# A nanobody against an Actinomycetota anti-sigma factor antagonist

The surface this nanobody covers on its target, an anti-sigma factor antagonist from Actinomycetota, is built from helices and their adjoining loops. It mixes hydrophobic side chains with small polar and charged ones.

Target sequence: MRDTASKLDPTPVPPNVHSHLRVEVRSEPRATVLAVSGELDLASSPALEEALERVRESDPATLILDLRELVFIDSTGLSVLVKADQRARETGKRFGLVNGPSQVQRLLVLTGLTERLTMADTPEELLSGD

Starting nanobody: EVQLVESGGGLVQPGRSLTLSCAASGFTFPILFMGWYRQAPGKQRELVAAILGDIPAYADSVKGRFTISRDNAKNSIYLQMNSLRPEDTALYYCAAIGKGASRTYWGQGTQVTVSS

Co-folded model of the target and the binder:
Amino acid sequence: MRDTASKLDPTPVPPNVHSHLRVEVRSEPRATVLAVSGELDLASSPALEEALERVRESDPATLILDLRELVFIDSTGLSVLVKADQRARETGKRFGLVNGPSQVQRLLVLTGLTERLTMADTPEELLSGD
Amino acid sequence: EVQLVESGGGLVQPGRSLTLSCAASGFTFPILFMGWYRQAPGKQRELVAAILGDIPAYADSVKGRFTISRDNAKNSIYLQMNSLRPEDTALYYCAAIGKGASRTYWGQGTQVTVSS
């Protein structure tokens, strides 16, 4: 068990999320929107997972993840997006993403996620295509 | 050093089947994503099928004909290609992304030619 403890900060202090990921939650009449800025990667993915878990307590019919201010994503970040999509499918809820900048979108296209996920350029487009 | 090795390509008649294999080696941590891509002469490389974690994705042009599978113990993926058509003719590439990474590793490709 020593490997897990030695790789993590042994002090139970929350990670400094200011360093590279911020999640802003907005409850709007037609959707709950999570706006994500910074870098979504192995280190920061738990912050987004925690935000998604808190939003699940209100059980919104439509959840939008806004990637417009995201500047980086890795494979761990991608798996958070896929897990959120899978949960929405399992619970009959809508989940959509607002497209991020080209460097983020390239990884989504490369990995085939743009063919699985519901994506648009604006939150309004995600809501208008009901 | 990370390496991806494809195998199983060849020349086949329309309507026949092939299985492609890709083995990854040299990763020091789990591979989260693996996928198959193809490029025909004069065309852009396109996704064929991929797996992220346990979730597969397929291009519309191959759904129902191709099946991707994964053996995590061997860091390998397979592509069962049924009902092959001339438009499936391409160089097929394997790609991988390690957990916590964004770099994509590519194999050298294996040729599939579907011709009468």

All structures and outcomes here are computed, and none has been confirmed by experiment. Residues are numbered sequentially along each chain, without an antibody numbering scheme. Each variant is made from the best design so far and compared with it.

## CDR3 and CDR1 around the target's Ser75

The binder's Ala101 hydrogen-bonds through its backbone to the target's Ser75. What does A101S do?

It is predicted to diminish binding sharply and is not kept. No reliable binding mode emerges, so contacts cannot explain why an added hydroxyl costs so much.

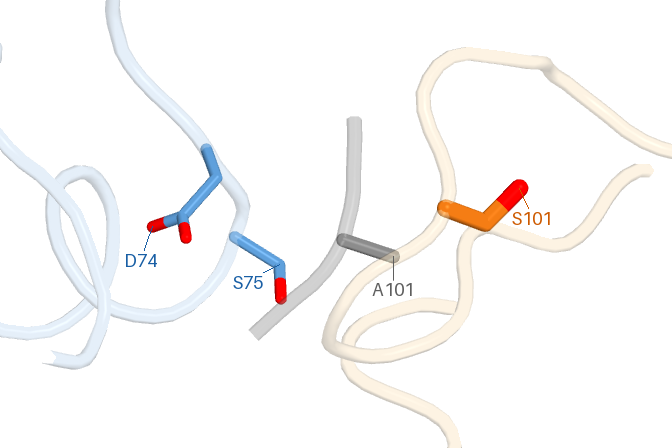
A101S overlaid on the earlier pose near the target's Asp74 and Ser75, with the old side chain gray, the new one orange and target residues blue. Dashes in these pictures mark polar contacts in a single prediction; only those that persist from model to model count as bonds in the text.

The binder's Phe33 rests against the target's Thr111, and its Thr104 against Leu110. How does F33Q+T104W fare?

The modelled interface deteriorates severely, leaving the nanobody's placement uncertain, and the starting design stays. Lost aromatic packing, crowding by tryptophan or both could be responsible.

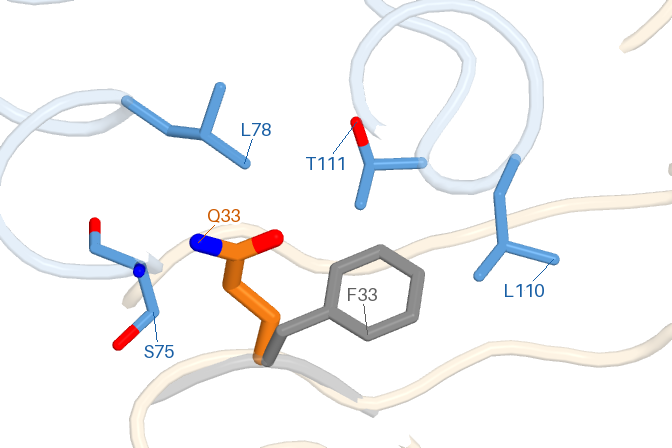
F33Q superimposed on the earlier pose, with the target's Ser75, Leu78, Leu110 and Thr111.

What follows from G100F, at a binder glycine whose backbone hydrogen-bonds to the target's Ser75 and Thr76?

Predicted binding is greatly diminished, with no dependable complex to inspect. Glycine stays; the loop may need its small size or backbone freedom to approach so closely.

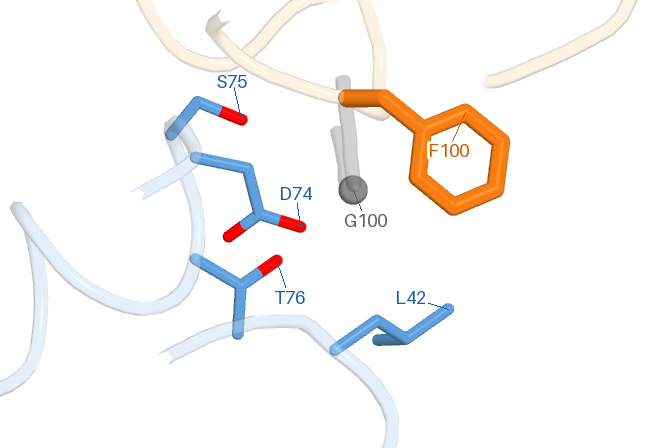
G100F placed on the earlier pose beside the target's Leu42, Asp74, Ser75 and Thr76.

The binder's Leu32 also touches the target's Ser75. What is the effect of L32H?

The modelled interface deteriorates badly and has no trustworthy geometry, so leucine remains. A rigid, polar ring may fit this spot poorly.

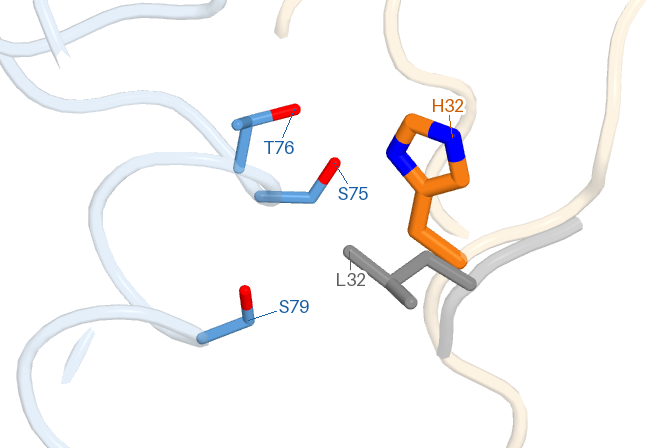
L32H overlaid on the earlier pose near the target's Ser75, Thr76 and Ser79.

The binder's Phe29 has no consistent target contact, while its Ala101 backbone bonds to the target's Ser75. What happens with F29S+A101S?

The pair is predicted to boost binding, and both replacements carry forward. Ser101 keeps the same backbone bonds, and Ser29 finds no steady partner. Since A101S alone is so costly, F29S appears to make the difference, at least alongside Ser101. The contacts do not show why; an effect on the shape of CDR1 is one possibility.

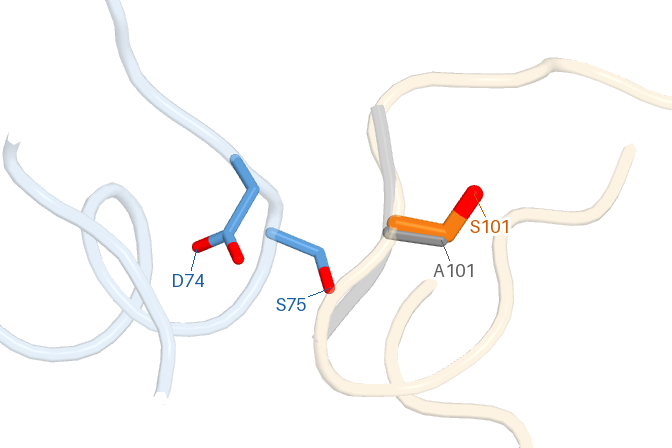
A101S beside the target's Asp74 and Ser75.

## The CDRs along the target's helices and flanking loops

With the binder's Leu32 against the target's Ser75 and its Ser102 against Phe72, what does L32N+S102W bring?

It brings a large deterioration of the modelled interface and is dropped. With no credible arrangement of the chains, the cause stays open: asparagine may sacrifice nonpolar packing, or tryptophan may be too bulky.

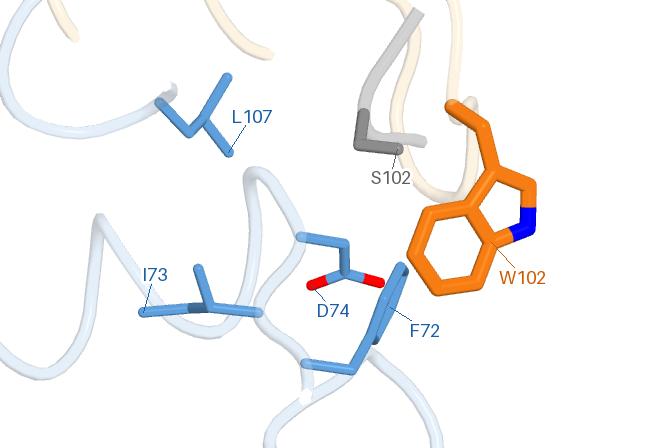
S102W superimposed on the earlier pose, with the target's Phe72, Ile73, Asp74 and Leu107.

The binder's Phe33 meets the target's Thr111, and its Leu52 lies against Leu78, Ser79 and Val82. How does F33N+L52F compare?

This variant is predicted to diminish binding greatly and is set aside. Its docking is unresolved. Removing one ring might leave a gap and adding another might crowd the helix, but the effects cannot be separated.

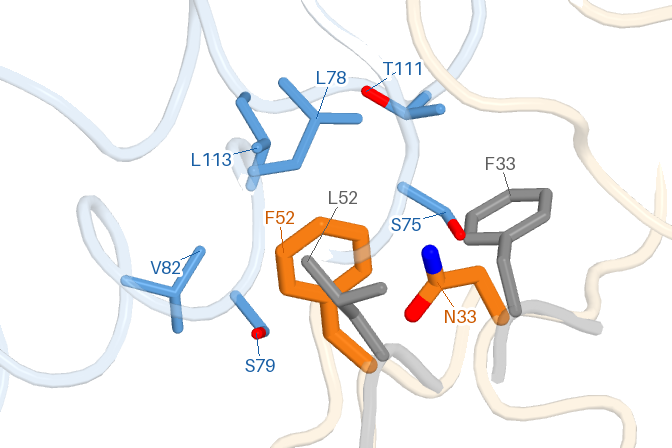
F33N+L52F placed on the earlier pose among the target's Leu78, Ser79, Val82 and Thr111.

In CDR3, Lys99 leans on the target's Leu42, and the Ser101 backbone bonds to the target's Ser75. What comes of K99W+S101N?

The modelled interface deteriorates steeply, and neither replacement is retained. The nanobody has no well-defined position; either larger side chain could disturb this close-fitting loop.

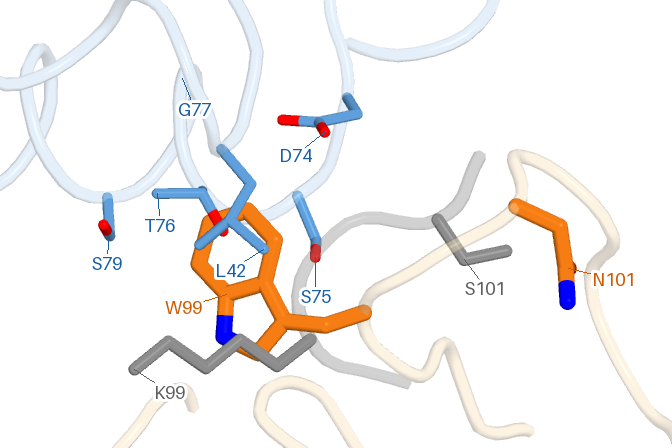
K99W+S101N overlaid on the earlier pose near the target's Leu42, Asp74, Ser75 and Thr76.

Gly53 in CDR2 makes no lasting contact with the target. What does G53D change?

The modelled interface improves greatly, and Asp53 is kept. It nestles against the target's Ser79 and Lys83, hydrogen-bonding to the serine and forming a salt bridge with the lysine. The binder's Pro56 also gains a backbone hydrogen bond to the target's Arg116. A short, negative side chain probably suits the neighboring hydroxyl and positive charge.

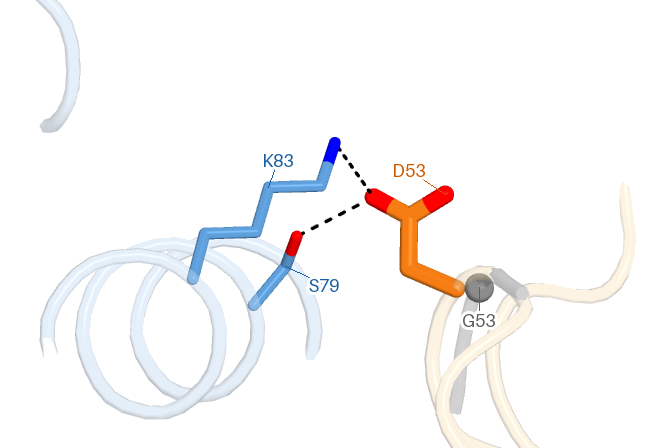
G53D with the target's Ser79 and Lys83.

The binder's Ser102 now touches the target's Phe72 and Asp74. Where does S102N lead?

Predicted binding is essentially unchanged, so serine stays. Asparagine touches the same residues, suggesting room for a modestly larger polar group.

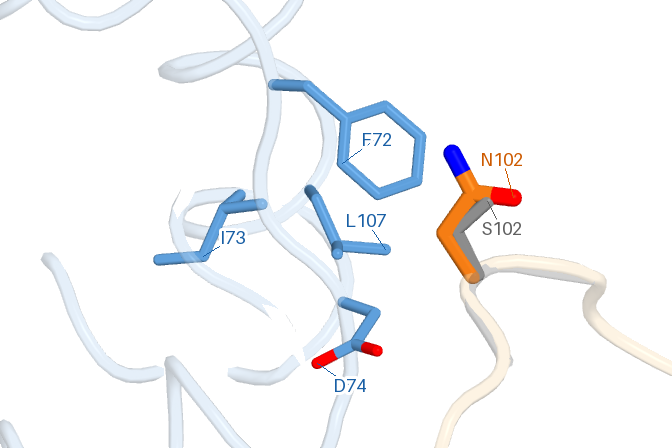
S102N near the target's Phe72, Ile73, Asp74 and Leu107.

What happens when K99N replaces the binder lysine lying against the target's Leu42?

The replacement is predicted to diminish binding strongly, and lysine remains. Asn99 hydrogen-bonds to the target's Thr76 but loses Leu42. The new bond probably cannot repay the packing of lysine's long hydrocarbon stem.

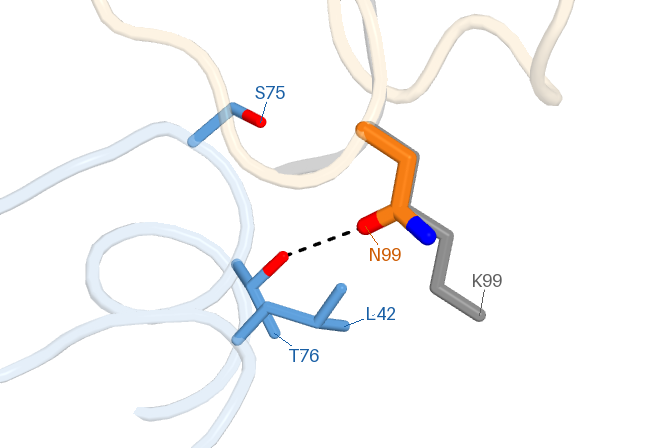
K99N with the target's Leu42, Ser75 and Thr76.

## The target's Thr111 region and the tip of CDR3

The binder's Phe33 sits against the target's Thr111. How does F33Y fare?

The modelled interface holds about level, and phenylalanine is retained. Tyrosine preserves the Thr111 contact, so the shared ring seems to matter more than the hydroxyl.

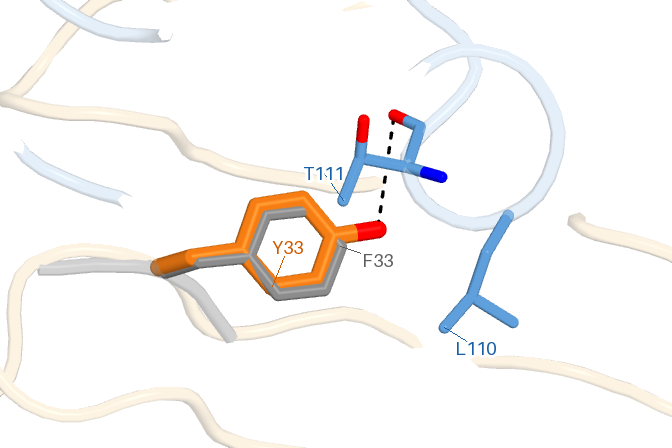
F33Y beside the target's Leu110 and Thr111.

Ala57 in CDR2 lacks a regular partner on the target. What is the result of A57N?

It is predicted to boost binding and joins the best design so far. Asn57 hydrogen-bonds to the backbone of the target's Gly112. Its amide likely helps by reaching a polar loop site that a methyl group cannot use.

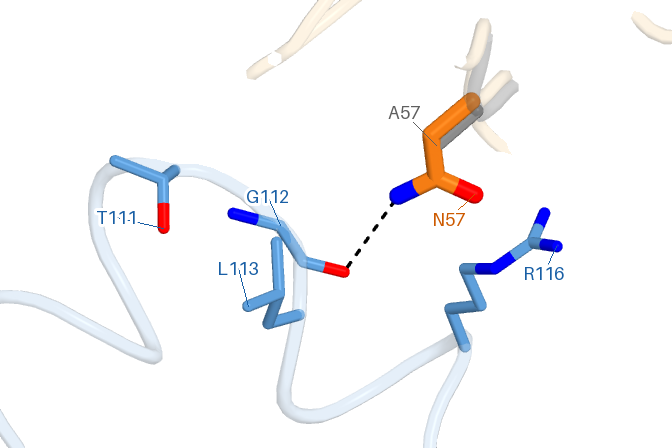
A57N among the target's Thr111, Gly112, Leu113 and Arg116.

The backbone of the binder's Gly98 hydrogen-bonds to the target's Ser75. What does G98A do?

There is little to choose between the two in predicted binding, and glycine stays. The backbone bond persists, and a methyl group apparently fits without adding anything.

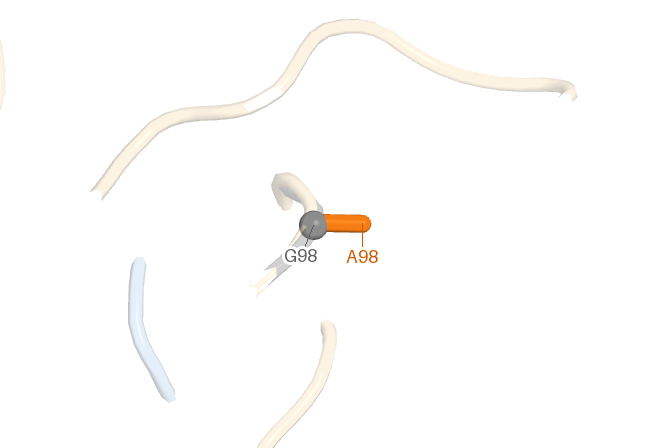
G98A, with no target residue near enough to be drawn.

How does G100Y affect the design, given the bonds from this binder glycine's backbone to the target's Ser75 and Thr76?

The modelled interface deteriorates sharply, and the variant is discarded. Tyr100 gives up those bonds and lies against the target's Leu42. The binder's Lys99 leaves Leu42 and bonds through its backbone to Ser75 and Thr76, while its Ser102 loses the target's Asp74. Together with G100F, this suggests that the loop cannot hold its arrangement with a ring here.

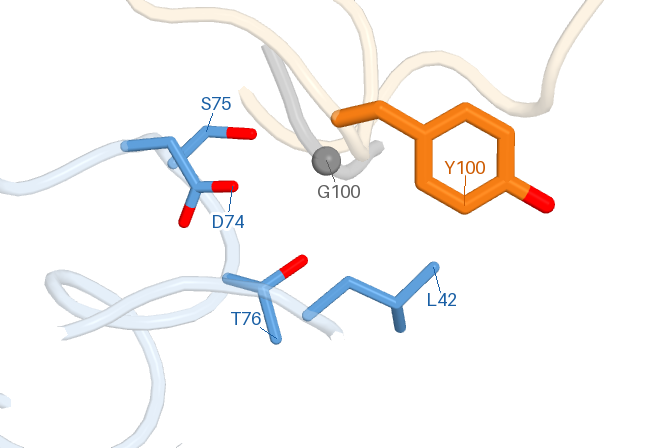
G100Y near the target's Leu42, Asp74, Ser75 and Thr76.

What follows when F33L puts a branched aliphatic side chain where the binder's ring meets the target's Thr111?

Predicted binding is diminished, so Phe33 remains. Leucine touches the target's Leu110 instead. The binder's Asn57 trades its Gly112 bond for bonds to the target's Thr111 backbone and Arg116, while the binder's Leu52 and Lys99 lose Leu113 and Leu42, respectively. Since tyrosine is tolerated, ring size and shape seem to count beyond hydrophobicity alone.

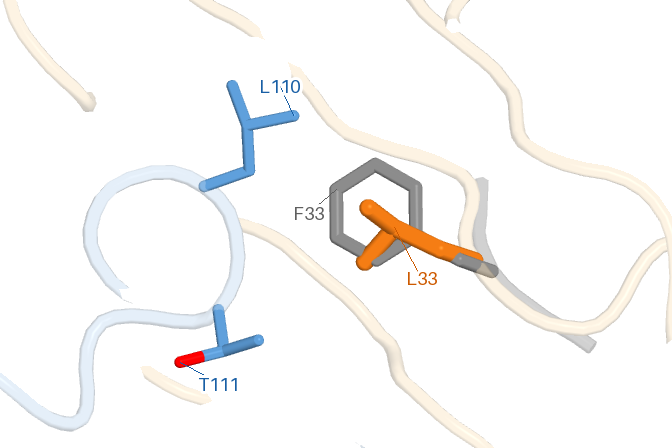
F33L beside the target's Leu110 and Thr111.

## The whole interface

The best design overall carries F29S+G53D+A57N+A101S, and its modelled interface is confidently placed and greatly improved over the start.

Final nanobody: EVQLVESGGGLVQPGRSLTLSCAASGFTSPILFMGWYRQAPGKQRELVAAILDDIPNYADSVKGRFTISRDNAKNSIYLQMNSLRPEDTALYYCAAIGKGSSRTYWGQGTQVTVSS

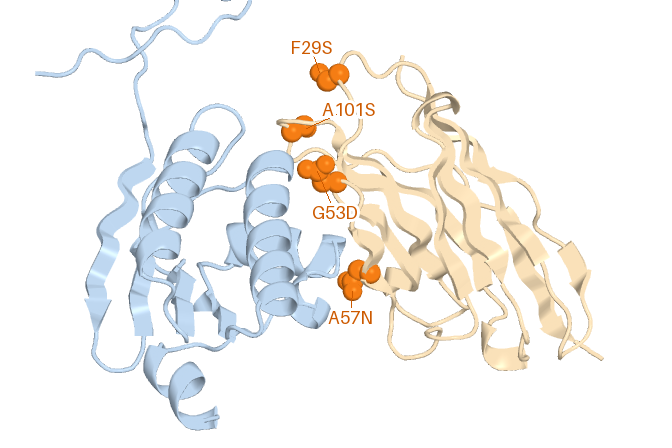
The whole final complex, with the target pale blue, the binder pale orange and side chains that differ from the start as orange spheres.

The predictions favor a CDR3 whose backbone, at positions 98, 100 and 101, hydrogen-bonds to the target's Ser75, with Gly100 also reaching Thr76. Binder position 98 accepts glycine or alanine, and 102 serine or asparagine. Ser101 is favored only in the company of Ser29.

Nonpolar packing surrounds these bonds: the binder's Leu32 on the target's Ser75, an aromatic ring at 33 on Thr111, Leu52 on Leu78, Val82 and Leu113, and Lys99 on Leu42. The binder's Tyr37, Thr104 and Trp106 cover the target's Leu110, though none is varied alone. In CDR2, the predictions reward polar groups with matching target partners, namely aspartate at 53 for Ser79 and Lys83, and asparagine at 57 for the Gly112 backbone.

They disfavor aromatic rings at binder position 100, histidine at 32, leucine at 33 and asparagine at 99. Bulky replacements at 52, 99, 102 and 104 and amides at 32, 33 and 101 also warrant caution, although their large predicted losses come only from paired replacements.